Any binder to this site on the copper chaperone PCu(A)C from Alphaproteobacteria faced a surface of mixed chemistry. Long, flexible charged side chains lay among glycines, alanines, aliphatic residues and neutral polar groups, so covering the site meant making up for the water that each buried polar group would lose.

The target sequence was: MMRWMMTLLAGLLTAVAADAHEAAGQHGGRTTDVGAYHVELVAKGETVDLFVTNAKQEPVSAGGFKGAAILVLGGKATRIPLAPAEGNRLSGTAPMALGERPKGAVQLTGPDGATANGKLH

The starting antibody Fv comprised a heavy chain (HC) and a light chain (LC) variable domain: VH: QVQLVQSGAEVKKPGASVKVSCKGSGYTFTDHHIHWVRQAPGQRLEWIGEINPETGEAKYNQKFKGRVTLTVDISASTAYMELSSLRSEDTAVYYCARESNDPFKQHVLDIWGQGTLVTVSS VL: DVVMTQSPLSLPVTPGEPASISCRSSQSLVDDTGNNFLNWYLQKPGQSPQLLIYGASNRDSGVPDRFSGSGSGTDFTLKISRVEAEDVGVYYCMQNFQEPYTFGQGTKVEIK

Co-folded model of the target and the binder:
């Protein structure tokens, strides 16, 4: 009885940490600040996704945004346009499958027409 | 310091070929495309082509009718431009230029060689 | 080919006065994210071209803030707020939007 309750208490502490962890960085991508926004870039195969959150890390609707990923592929900066998709996601297609974490940047134009850039680390 | 150093001036007769070298230093040579641009006397700058030094793949301005060949020697960190079937109108200063790999500077030529004068005369 | 047209072709200036150079392209140089593929170079006497402005309006590192670029699409301007003796030379606009990359005729800036 006591051993099961101690395991449950440790599980509750782990669950609380997991909930906080799940709210941050849940897509497994690279994060950076772009103007007033926090963004996460995820590259899978030829698909490039950008998830937008505000300074409080709350999701922001992608509608009204324009974006680009600028990835250095073979020594050449390659622009990948990103268009609004569902939720806080912008998405685009790379000209080739993306295998590694290429050097790059994110450009984001908000609904007000202001554009900002952020380097990927 | 990042620099591109070109081979010296050349005097050629019509119908001959010329090969200009461009040695890169101060950076990783295979991380940047190399472009070639020329400037004939009293004329605007004219893009000749570019080469990916990692793959050896090149792109050319169609104006040169297949007379130009771009190559690289990675071990020497050197790019080459060969122009054949020379004519008097090919008299120009030939520049190599490095393409930036900064994501904010797409396709921008950020560092230029000192130029190589090629004179084509009878 | 995209035709690049500069004006004026010759620009004598008095030191300390402003200068303005126009560049027009035969086709739009702006992509669908609003970036302009227009660069400005200065070729000083006896030297190779050096980058001043990229993306129509961004100064390259080390370029004095008296140089500014503006414009979008097909019409672009380079301004020098106060011309100094070291600014003499030929200024070129260049499009790097599509191959073959093309240059304007050049604008010769000289001290009168």
């Amino acid at each position: 009885m006591m051993r099961w309750m101690m395991t449950l208490l440790a599980g509750l502490l782990t669950a609380v940490a997991a909930d906080a962890h799940e709210a941050a960085g849940q897509h497994g991508g690279r994060t950076t600040d772009v103007g007033a926004y926090h963004v996460e870039l995820v590259a899978k195969g030829e698909t490039v996704d950008l998830f937008v959150t505000n300074a409080k890390q709350e999701p922001v609707s992608a509608g009204g945004f324009k974006g680009a990923a600028i990835l250095v592929l073979g020594g050449k900066a390659t622009r990948i346009p990103l268009a609004p998709a569902e939720g806080n996601r912008l998405s685009g297609t790379a000209p080739m499958a993306l295998g590694e974490r290429p050097k790059g940047a994110v450009q984001l134009t908000g609904p007000d027409g202001a554009t900002a850039n952020g380097k990927l680390h | 310091q990042v620099q591109l150093v070109q081979s010296g001036a050349e005097v050629k007769k019509p119908g001959a070929s010329v090969k200009v070298s461009c040695k890169g230093s101060g950076y990783t040579f295979t991380d940047h495309h190399i472009h070639w641009v020329r400037q004939a006397p009293g004329q605007r700058l004219e893009w000749i082509g570019e080469i990916n030094p990692e793959t050896g793949e090149a792109k050319y301005n169609q104006k040169f009718k297949g007379r130009v060949t771009l190559t690289v020697d990675i071990s020497a960190s050197t790019a080459y431009m060969e122009l054949s079937s020379l004519r008097s109108e090919d008299t120009a200063v030939y520049y190599c230029a490095r393409e930036s790999n900064d994501p904010f500077k797409q396709h921008v030529l950020d560092i230029w060689g000192q130029g190589t004068l090629v004179t084509v005369s009878s | 080919d995209v035709v690049m047209t500069q004006s004026p072709l010759s620009l004598p200036v008095t030191p300390g006065e402003p200068a303005s150079i126009s560049c027009r392209s035969s086709q739009s140089l702006v992509d669908d994210t609003g970036n302009n593929f227009l660069n400005w170079y200065l070729q000083k006497p006896g030297q190779s071209p050096q980058l001043l402005i990229y993306g129509a309006s961004n100064r390259d590192s080390g370029v004095p803030d008296r140089f500014s670029g503006s414009g979008s699409g097909t019409d672009f301007t380079l301004k020098i707020s106060r011309v100094e003796a070291e600014d003499v030379g030929v200024y070129y606009c260049m499009q790097n939007f599509q191959e073959p990359y093309t240059f304007g005729q050049g604008t010769k800036v000289e001290i009168k």

Residues were numbered sequentially along each chain shown, not by an antibody scheme. All structures and effects on binding were computed estimates, presumably reasonable but never measured. Each candidate was made from the best design so far, the current lead, and compared with it. The first lead was the starting design, which could not be placed on the target with confidence.

The first candidate combined HC E50→D and HC E54→H, and there was reason to expect weaker binding. These CDR-H2 changes shortened one acidic side chain and replaced another with a largely neutral ring. Neither design had a reliable pose, so the loss could not be traced to a contact or to either change alone.

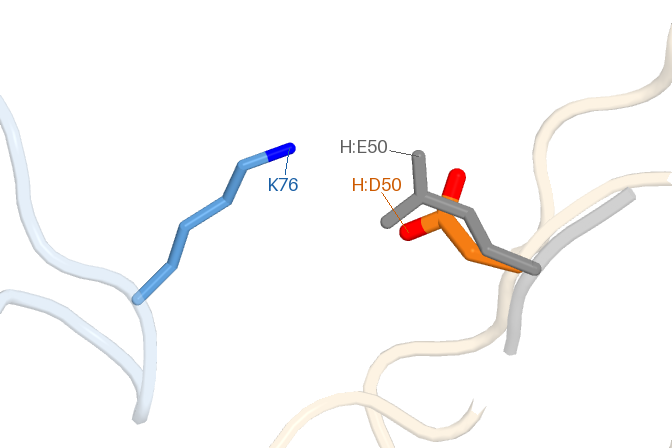
HC E50→D is shown with target K76, with the old side chain in gray, the new one in orange and the target residue in blue. Throughout, dashed lines are the polar contacts of just the one model drawn; the text goes by what most predictions agree on, which may be fewer bonds.

The complex bearing HC H33→L was predicted to be looser than that of the current lead. This CDR-H1 change traded a flat, polar ring for a branched aliphatic group. The ring may have been useful, but the binding mode remained too uncertain for contacts to explain the result.

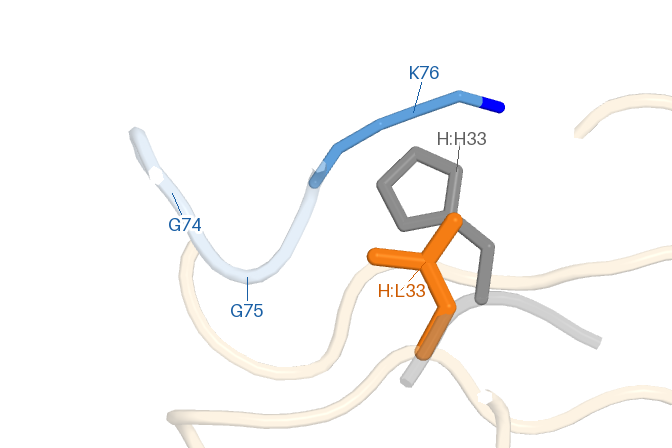
HC H33→L is shown with target G74, G75 and K76.

LC D32→L was computed to be unfavorable for binding. It removed a negative charge from CDR-L1 and put a hydrophobic side chain in its place. Without a dependable placement before or after, no interaction could be held responsible.

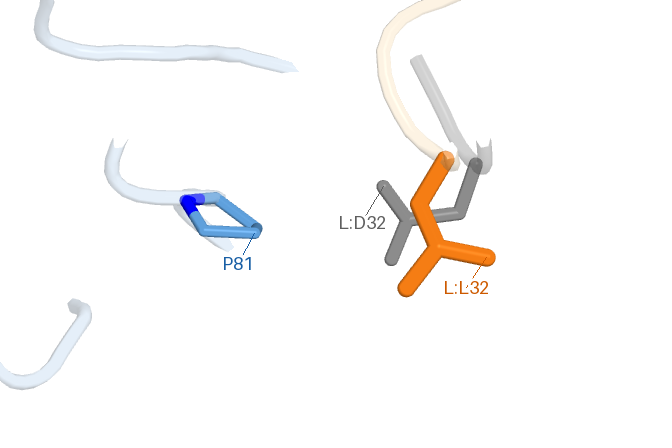
LC D32→L is shown with target P81.

For HC N52→V together with LC N35→T, the expectation was weaker binding. Amides in CDR-H2 and CDR-L1 gave way to β-branched residues, which differ in both hydrogen bonding and backbone preference. The pose stayed unresolved, and the two effects could not be separated.

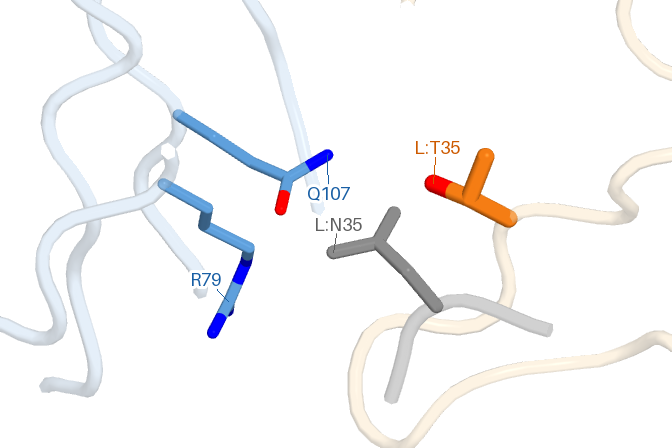
LC N35→T is shown with target R79 and Q107.

With HC E99→Y, the modelled complex was likely looser than with the current lead. A flexible carboxylate in CDR-H3 became a bulky, neutral aromatic group. Either charge or shape could have mattered, and there were no trustworthy contacts to distinguish them.

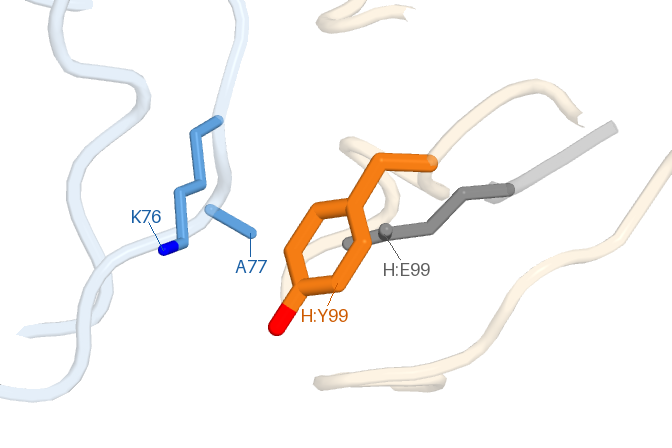
HC E99→Y is shown with target K76 and A77.

LC F37→L was predicted to be neutral for binding. This CDR-L1 position lost its ring but stayed hydrophobic, an exchange that appeared tolerable. The antibody still had no settled position on the target, and the change was not kept.

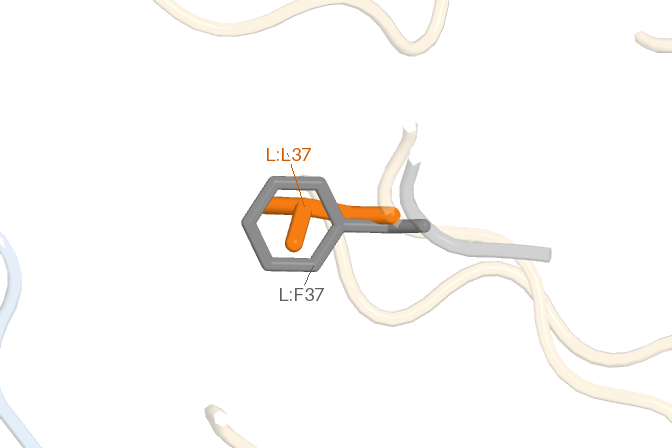
LC F37→L is shown, with no target residue near enough to be drawn.

There was reason to expect that HC E99→D would weaken binding. Aspartate kept the charge on a side chain shorter by one methylene. Together with the tyrosine result, this suggested that the position needed the reach of glutamate and perhaps its charge as well, although this candidate gave no reliable pose to support the inference.

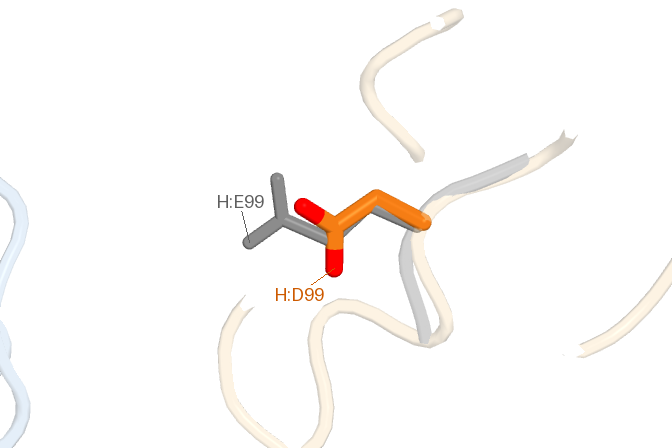
HC E99→D is shown with the old binder laid onto the new pose and no target residue near enough to be drawn.

The binder bearing HC H33→Y was predicted to form a far tighter complex than the current lead. A confident pose emerged, in which HC Y33 rested against target G75 and K76. A broad aromatic face suits the exposed backbone of a glycine and the methylenes of a lysine, which may explain why tyrosine outperformed both the smaller histidine and the nonplanar leucine. This candidate became the current lead.

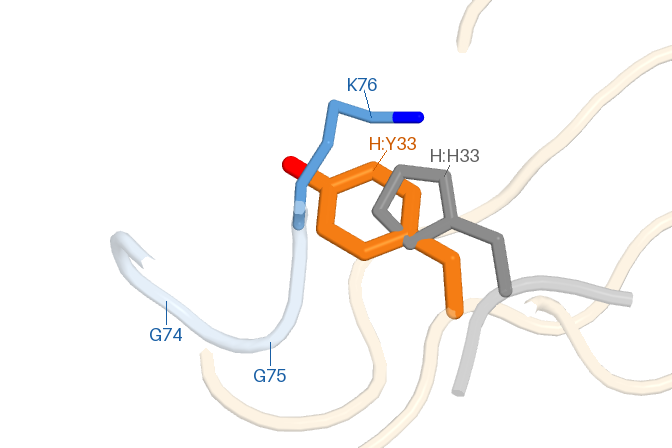
HC H33→Y is shown with target G74, G75 and K76.

HC N101→W was computed to be highly unfavorable for binding. In the lead, this CDR-H3 asparagine formed a hydrogen bond with target K103, whereas the tryptophan variant could no longer be placed reliably. A plausible reading was that the indole was too large for the available space.

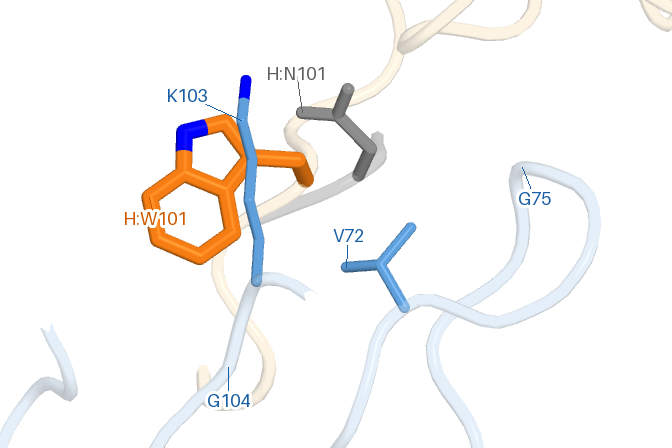
HC N101→W is shown with target V72, G75, K103 and G104.

Pairing HC N101→L with LC T33→E was expected to make binding much weaker. In the lead, HC N101 had hydrogen-bonded to target K103, and LC T33 in CDR-L1 to target R79 and Q107. The candidate had no well-defined pose. A bulkier, nonpolar residue at HC 101 or a charge at LC 33 might have been poorly accommodated, but neither was tested alone.

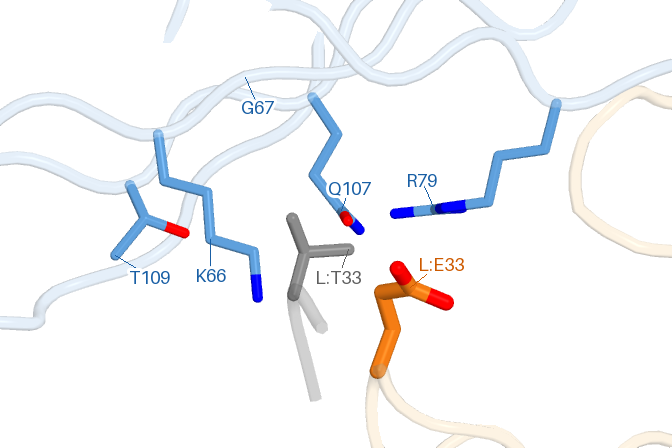
LC T33→E is shown with target K66, G67, R79, Q107 and T109.

With LC T33→L, the predicted complex was far tighter than with the current lead. The threonine's hydrogen bonds to target R79 and Q107 gave way to leucine packing against target K66, G67, A68 and Q107. The small glycine and alanine probably left a shallow patch that leucine could cover, and burying such a surface can outweigh exposed hydrogen bonds that compete with water. The change was carried forward alongside HC Y33.

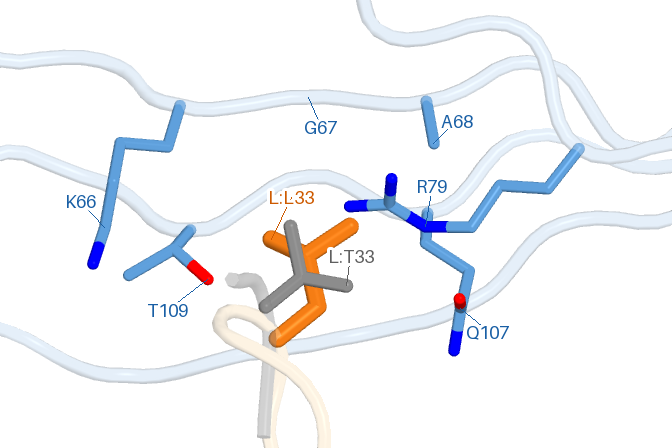
LC T33→L is shown with target K66, G67, A68, R79, Q107 and T109.

The combination of HC Q106→E and LC D31→E was modelled as favorable for binding. In CDR-H3, HC Q106 had lain against target I70 and A77, whereas the glutamate lay against target I70 and R79 and formed a salt bridge with the arginine. In CDR-L1, the longer LC E31 kept the aspartate's salt bridge to target R79 and added packing against it. Nearby, LC D32 switched its salt bridge from target R79 to K66, and LC L33 lost its packing on target A68. A better distribution of acids around the basic side chains may have produced the gain, though neither change could be credited alone. Both entered the current lead.

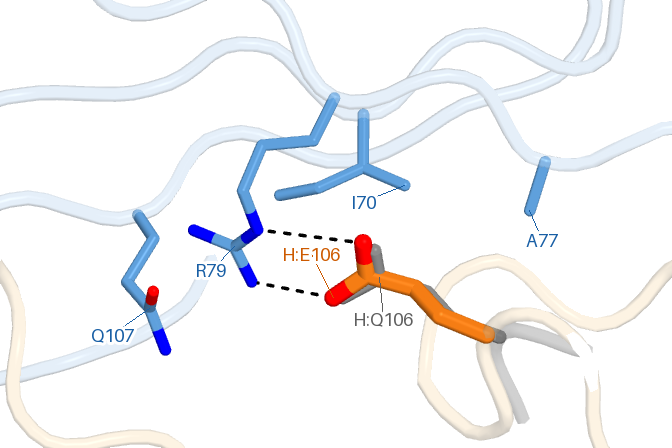
HC Q106→E is shown with target I70, A77, R79 and Q107.

For HC H32→Y with LC L33→N, there was reason to expect much weaker binding. HC 32 in CDR-H1 only grazed target G75 with either side chain. At LC 33, packing on target K66, G67 and Q107 dissolved into faint contacts with these and neighboring residues. HC E106 also lost its packing on target R79, and LC D32 its salt bridge with target K66, while HC N101 gained packing on target V72. The contacts pointed to the replacement of leucine by a polar amide as the likelier cause, although the pairing left this unproven.

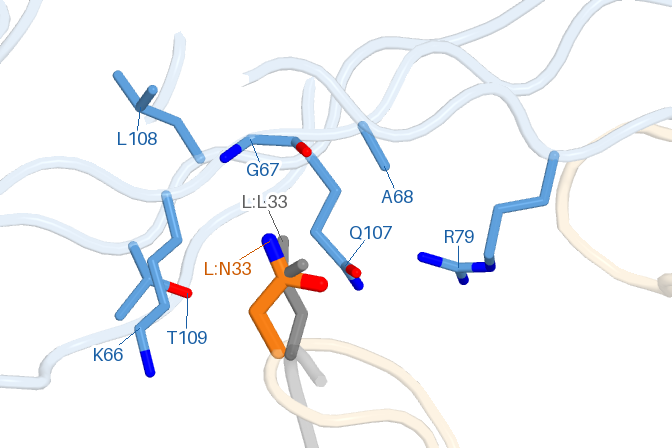
LC L33→N is shown with target K66, G67, A68, R79, Q107, L108 and T109.

The complex bearing HC N101→S was predicted to be about as tight as that of the current lead. Serine gave up the hydrogen bond to target K103 and merely brushed target V72 and G75, and the salt bridge between LC D32 and target K66 also disappeared. Neither interaction therefore seemed essential, which made bulk or hydrophobicity a better explanation for the earlier results at HC 101. The asparagine was retained.

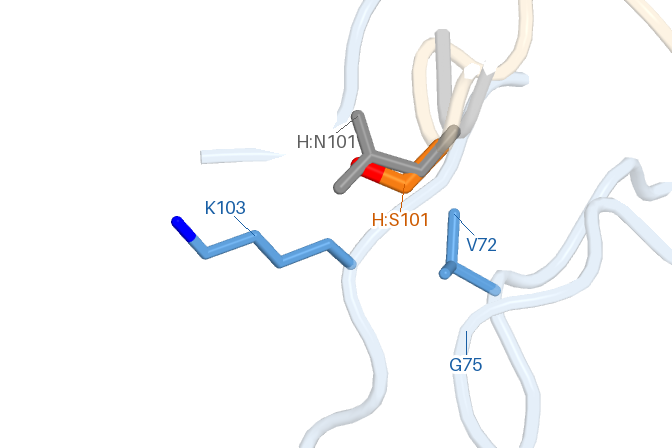
HC N101→S is shown with target V72, G75 and K103.

HC N52→A together with LC N35→H was computed to be neutral for binding. Alanine lost the asparagine's glancing contact with target G74, and at LC 35 a hydrogen bond to target Q107 was replaced by a marginal contact with target R79. Both amides probably contributed little in this lead, unless opposing effects cancelled. Neither change was adopted.

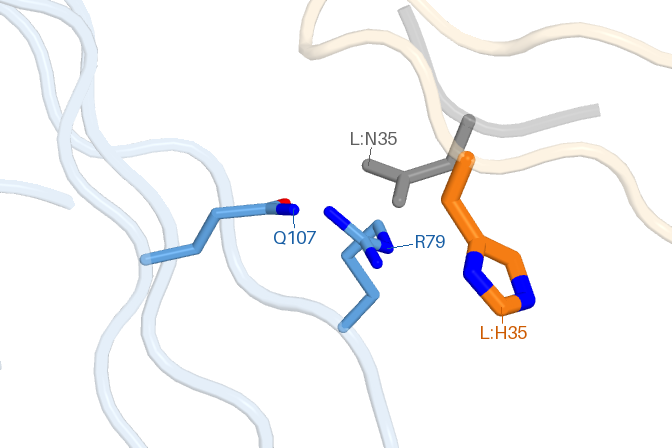
LC N35→H is shown with target R79 and Q107.

LC D32→S was expected to make binding neither stronger nor weaker. Aspartate had packed against target K66 and formed a salt bridge with it, whereas serine engaged the same residue through a backbone hydrogen bond. One polar interaction may have substituted for another, or the ion pair may have been worth little. The current lead was unchanged.

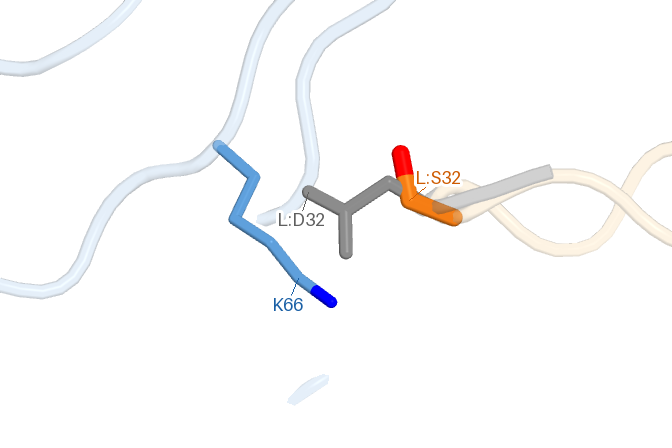
LC D32→S is shown with target K66.

The best design overall carried HC H33→Y, HC Q106→E, LC D31→E and LC T33→L. It had a confidently modelled interface and was predicted to bind far better than the starting design.

Its sequence was: VH: QVQLVQSGAEVKKPGASVKVSCKGSGYTFTDHYIHWVRQAPGQRLEWIGEINPETGEAKYNQKFKGRVTLTVDISASTAYMELSSLRSEDTAVYYCARESNDPFKEHVLDIWGQGTLVTVSS VL: DVVMTQSPLSLPVTPGEPASISCRSSQSLVEDLGNNFLNWYLQKPGQSPQLLIYGASNRDSGVPDRFSGSGSGTDFTLKISRVEAEDVGVYYCMQNFQEPYTFGQGTKVEIK

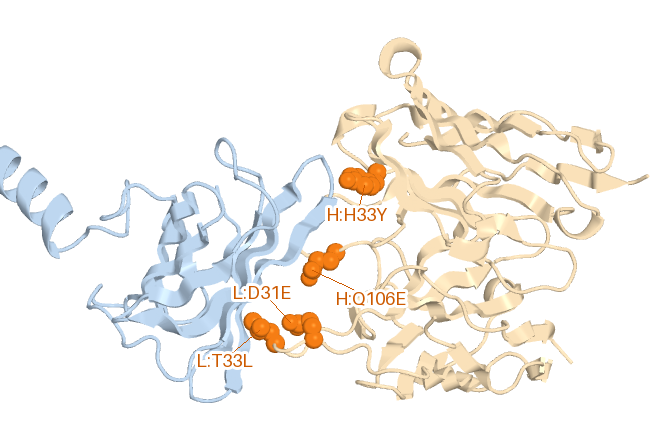
The whole final complex is shown with the target in pale blue, the binder in pale orange and the side chains that differ from the start as orange spheres.

Taken together, the predictions favored a binder that covered the target's glycine-containing patches with large side chains and met its basic residues with acids. The clearest individual gains came from tyrosine at HC 33, against target G75 and K76, and leucine at LC 33, against target K66, G67 and Q107. Glutamates at HC 106 and LC 31, favored as a pair, engaged target R79, while HC E50 and HC E99 formed salt bridges with target K76. CDR-H3 supplied further packing through residues that were never varied: HC P103 on target I70, G104 and A105, HC F104 on target A105 and N117, and HC H107 on target K76.

Small polar residues appeared sufficient at HC 101 and LC 32, where serine was tolerated, and the hydrogen bond from LC N35 to target Q107 seemed dispensable. The predictions disfavored tryptophan at HC 101 and, in the uncertainly placed starting design, leucine at HC 33 or LC 32 and aspartate or tyrosine at HC 99. Less firmly, because the changes came in pairs, they also argued against shortening HC E50, placing leucine at HC 101, or putting an acid or amide at LC 33.